Q: How does a small protein grip a site that mixes an exposed strand edge, hydrophobic patches and charges of both signs? The target is an AsnC family transcriptional regulator from Pseudomonadota.

Target sequence: MAKSDLDAFDRRLLTLVQHDASRTADSLAEEVGLSPSAVLRRLKRLRDDGVILATIAVVDPRKAGKPNFFLAALEIERERPEMIARLRQWLAAEEWIQQVYYVTGTADFILVVVAPDVGAYDTLMSRLMVDNPNVRRFTTNVALGVGKRSLFVPVDPAD

Starting minibinder: MEDFDIVLFDPDNGRSILFNKKRLTILYLRSPGGKASKEEIKEALEEFQERIDELKEEYEKKFS

A: It pairs a strand with that edge and lays a helix over the neighboring hydrophobic surface. All structures and effects here come from computation, not experiment. The binder has 64 residues, so higher residue numbers belong to the target.

Q: Binder N13 hydrogen-bonds to target S126, R30 bonds to the backbone of M129, N132 and V135, and L45 rests on V118 and D122. Does N13H/R30Y/L45H improve binding?

A: No, predicted binding worsens. H45 gains a hydrogen bond to D122, but H13 loses the one to S126, and Y30 bonds only to M129. The lost backbone bonds may matter, though no mutation is isolated.

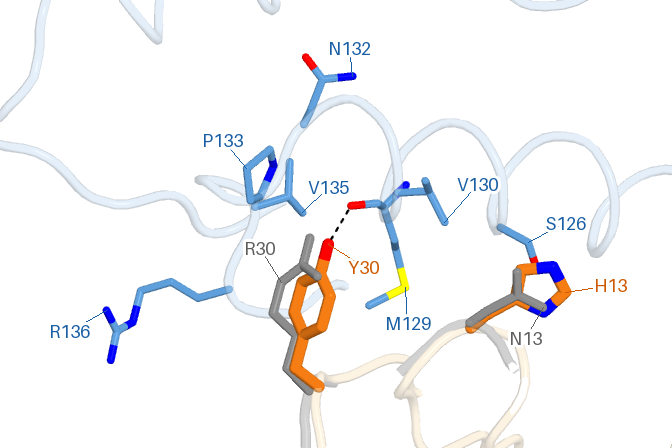
R30Y and N13H, old side chains gray and new ones orange, near target S126, M129, N132 and V135 in blue. These views use one predicted model apiece and draw its polar contacts as dashes; a bond that most other predictions lack is treated as absent in the text.

Q: Does L45F, on the helix against V118 and D122, hurt or help?

A: It hurts, by prediction. F45 keeps both partners, but binder I52 loses touch with L144. The larger ring may shift the helix.

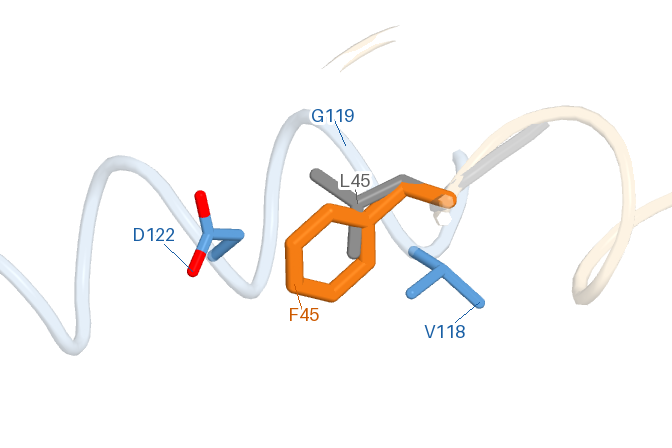
L45F beside target V118, G119 and D122.

Q: Strand residue L27 lies against target R137. Suppose L27K is introduced. What happens?

A: Probably little change at all. K27 puts a positive charge near R137, which seems tolerated, perhaps because both side chains are flexible. The starting design remains the incumbent.

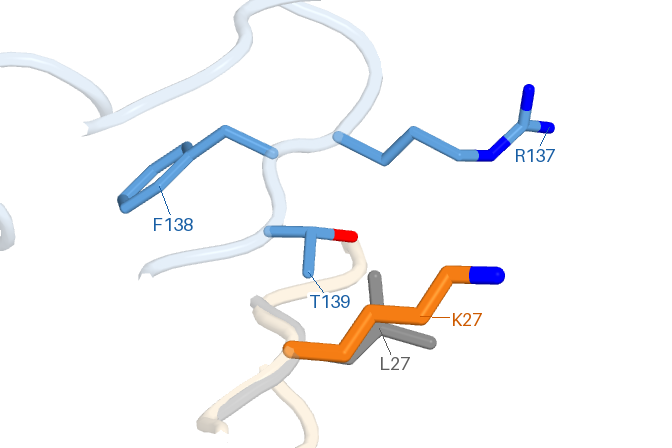
L27K beside target R137, F138 and T139.

Q: Loop residue R30 bonds to the target backbone, and helix residue L55 touches L144. Does R30F/L55T outperform the incumbent?

A: No, it is predicted to underperform. T55 still reaches L144, while F30 lies along M129, P133, V135 and R136 without hydrogen bonds. Several helix contacts also disappear. Phenylalanine's lack of side-chain donors is a plausible cause.

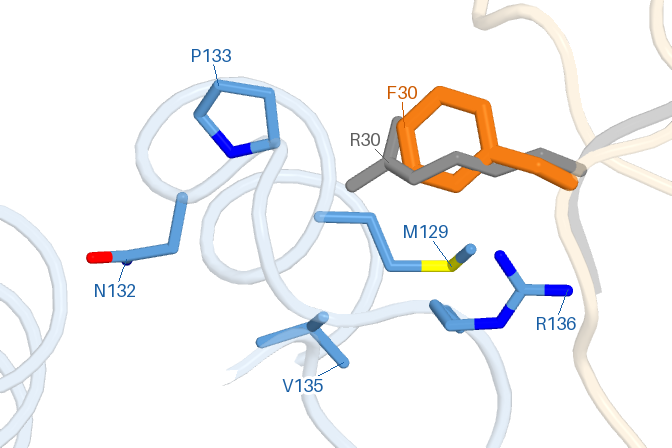
R30F among target M129, N132, P133, V135 and R136.

Q: On the helix, I52 touches V142 and L144. Does I52V improve binding?

A: Yes, in the prediction, and I52V is carried forward. V52 keeps only V142, and binder Q49 loses its hydrogen bond to N68. These contacts do not explain the gain.

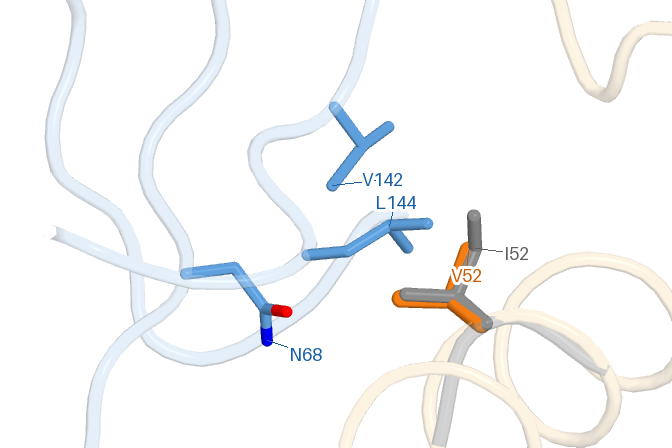
I52V near target N68, V142 and L144.

Q: In the strand, I26 pairs its backbone with T140, while L29 only grazes M129, R136 and R137. Does I26M/L29E hurt or help?

A: It helps predicted binding, and both mutations stay. M26 keeps the pairing and adds contacts with V118, Y121 and T140, while binder L27 now reaches F138 and T139. E29 remains peripheral. Flexible methionine may fill space that branched isoleucine cannot reach, though its effect is not isolated.

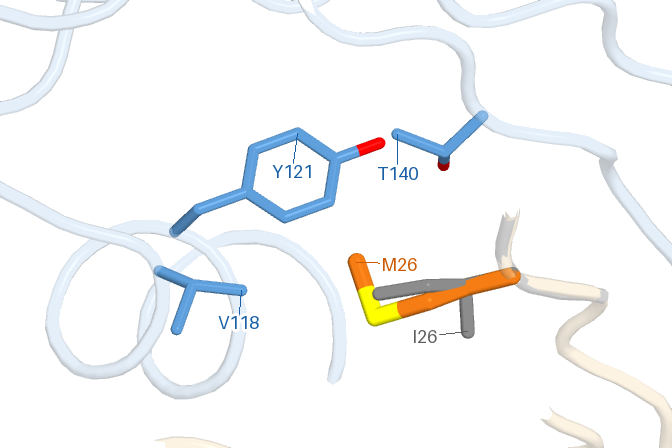
I26M near target V118, Y121 and T140.

Q: L45 still sits against V118 and D122. What would L45R do?

A: Binding would probably weaken greatly. R45 forms a salt bridge with D122, but L27 loses contact with F138. Since phenylalanine also fares poorly, the position may need leucine's size, and partly burying a charge may add to the cost.

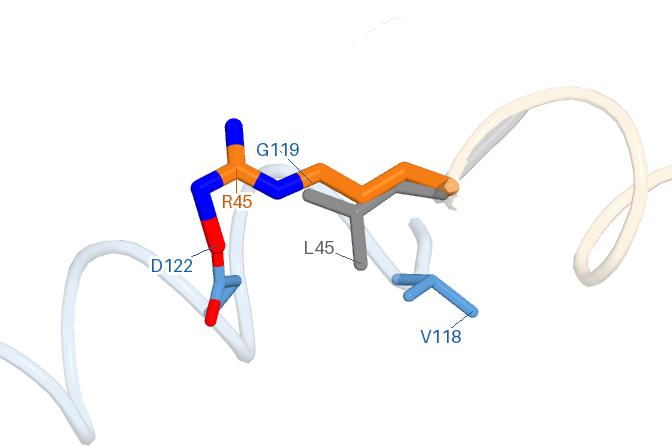
L45R beside target V118, G119 and D122.

Q: Strand residue Y28 hydrogen-bonds to D122, touches M129 and F138, and pairs with the F138 backbone. Does Y28M outperform the incumbent?

A: No, its predicted binding is far worse. M28 keeps the pairing and touches D122 and F138, but loses the D122 hydrogen bond and the M129 contact. Tyrosine probably fits because it offers both a ring and a hydroxyl.

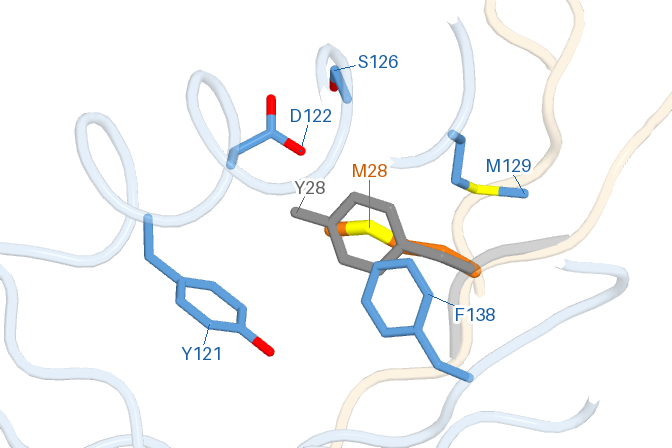
Y28M among target Y121, D122, M129 and F138.

Q: N13 and E29 now only brush the target, while helix residue Q49 touches D117 and bonds to the V118 backbone. Does N13F/E29L/Q49D improve binding?

A: No, modelled binding declines. F13 settles against S126 and V130, and L29 stays marginal. D49 keeps the backbone bond but brings negative charge close to D117, so repulsion may contribute.

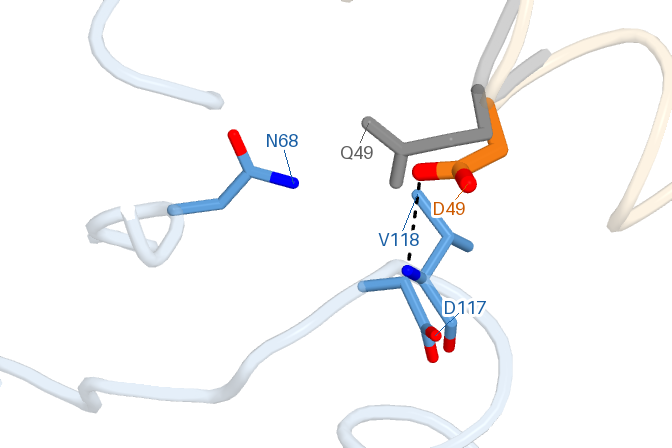
Q49D near target N68, D117 and V118.

Q: M26 nestles against V118, Y121 and T140, and helix residue E50 has no lasting target contact. Does M26I/E50K hurt or help?

A: It is predicted to hurt. I26 retains only the backbone pairing, and K50 finds no steady partner. That supports a role for methionine's packing, although the charge reversal could matter too.

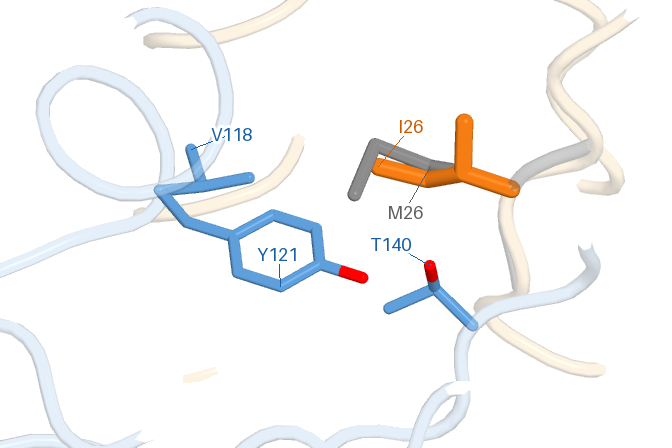
M26I near target V118, Y121 and T140.

Q: N13 skims S126 and V130, and R30 holds the backbone of M129, N132 and V135. Suppose N13E/R30I is introduced. What happens?

A: Expect much weaker binding. E13 touches V130. I30 contacts R136 and pairs with its backbone, but arginine's hydrogen bonds vanish, which is probably part of the cost.

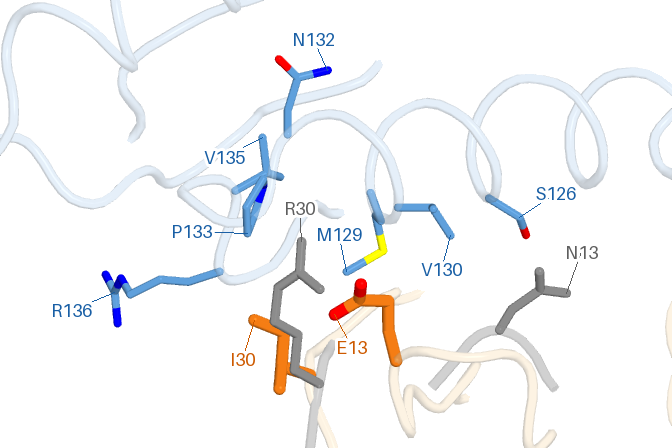
R30I and N13E near target M129, V130, N132, V135 and R136.

Q: From another strand, R15 forms a salt bridge with D122, hydrogen-bonds to S126 and touches M129. Does R15V outperform the incumbent?

A: No, they are predicted to perform alike, so R15 stays. V15 keeps only the M129 contact. The polar links may add little because water competes for them.

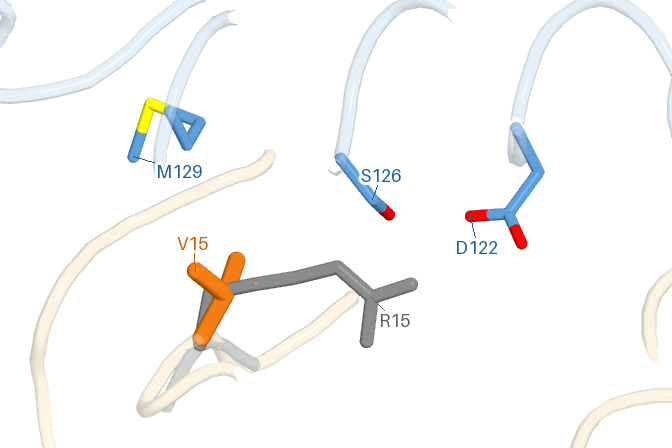
R15V near target D122, S126 and M129.

Q: With R15 bridging to D122 and L27 lying across R137, F138 and T139, does R15E/L27G improve binding?

A: No, computed binding is far worse. E15 keeps S126 and M129 but loses the salt bridge, and G27 scarcely meets the target. An acid near D122 may be unfavorable, and glycine may loosen the pairing strand as well as remove packing.

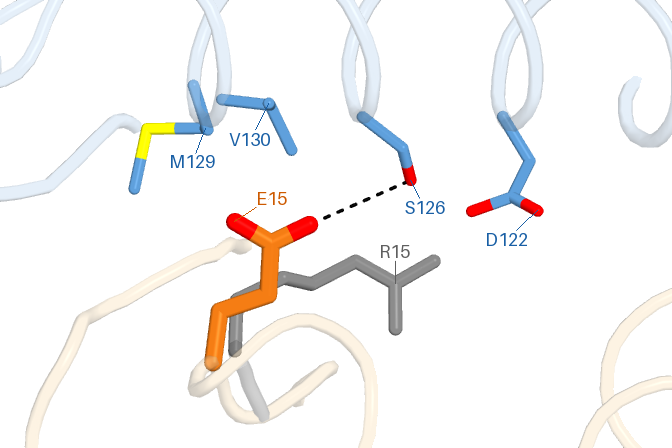
R15E near target D122, S126, M129 and V130.

Q: In the loops, N13 grazes S126 and V130, while G34 and K35 make no stable target contact. Does N13L/G34P/K35P hurt or help?

A: It helps, by prediction, and this variant becomes the incumbent. L13 hardly meets the target and the prolines have no steady contact, so the contacts offer no explanation. Proline might stiffen the loop that follows R30.

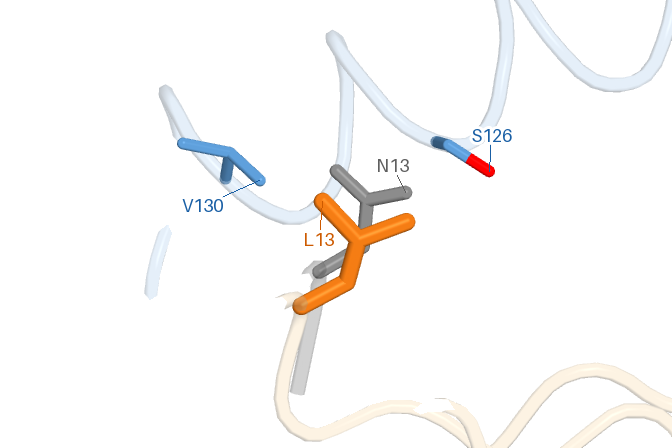
N13L near target S126 and V130.

Q: L27 covers R137, F138 and T139, and R30 still holds the target backbone and touches P133. What would L27Y/R30Q do?

A: It would probably weaken binding. Y27 hydrogen-bonds to R137 but leaves F138. Q30 bonds to the backbone of M129, V135 and R136, yet loses N132 and P133. Shorter, neutral glutamine may only partly replace arginine, but either mutation could be responsible.

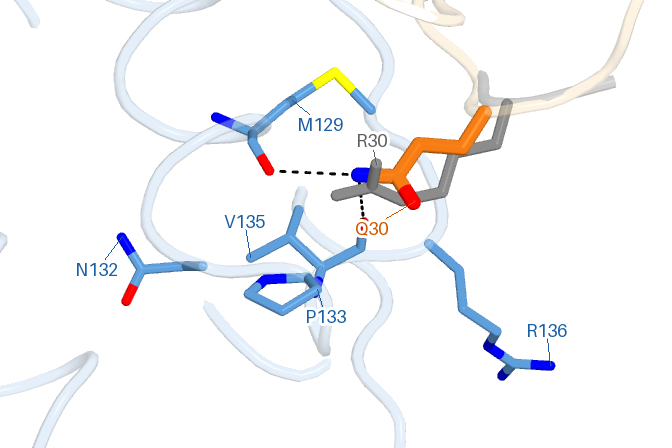
R30Q among target M129, N132, P133, V135 and R136.

Q: L13 sits at the fringe of S126 and V130. Does L13Y outperform the incumbent?

A: No, their predicted binding is similar, and L13 stays. Y13 rests against both residues, but extra contact at this edge appears to bring little.

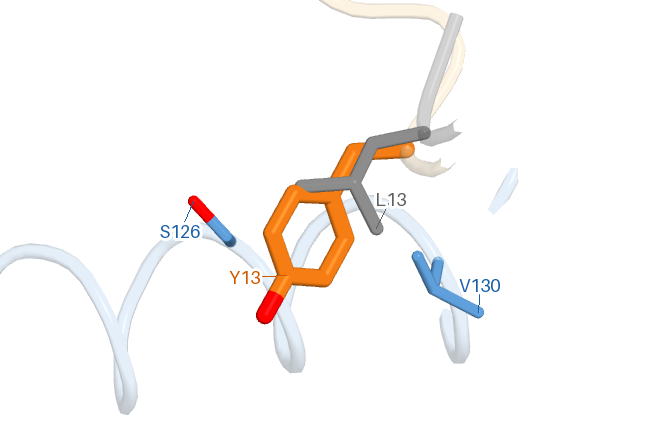
L13Y near target S126 and V130.

Q: Which design is best overall?

A: The one carrying N13L/I26M/L29E/G34P/K35P/I52V. It is predicted to bind far better than the start, with a confidently modelled interface.

Final sequence: MEDFDIVLFDPDLGRSILFNKKRLTMLYERSPGPPASKEEIKEALEEFQERVDELKEEYEKKFS

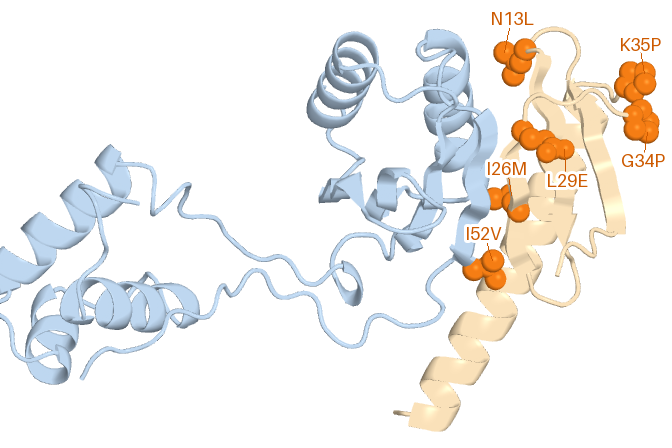
The final complex, target pale blue and binder pale orange, with side chains that differ from the start as orange spheres.

Q: What does this target want from a binder?

A: The predictions favor a strand paired with target F138 and T140, with methionine at binder position 26 reaching V118 and Y121, and tyrosine at 28 bonding to D122. They also favor arginine at 30, donating hydrogen bonds to the target backbone. Every variant replacing it fares worse, though each carries other mutations.

On the helix, they favor modest aliphatic side chains, leucine at 45 and valine at 52. Binder F48, L55, K56 and Y59 together cover the surface around V142 and L144, though none is probed alone. Positions 13, 15 and 27 tolerate some change, and prolines at 34 and 35 accompany a gain.

The predictions argue against phenylalanine or arginine at 45 and methionine at 28. Less certainly, they disfavor glycine in the pairing strand and acids near target D117 or D122. An added salt bridge or contact is no guarantee of better predicted binding.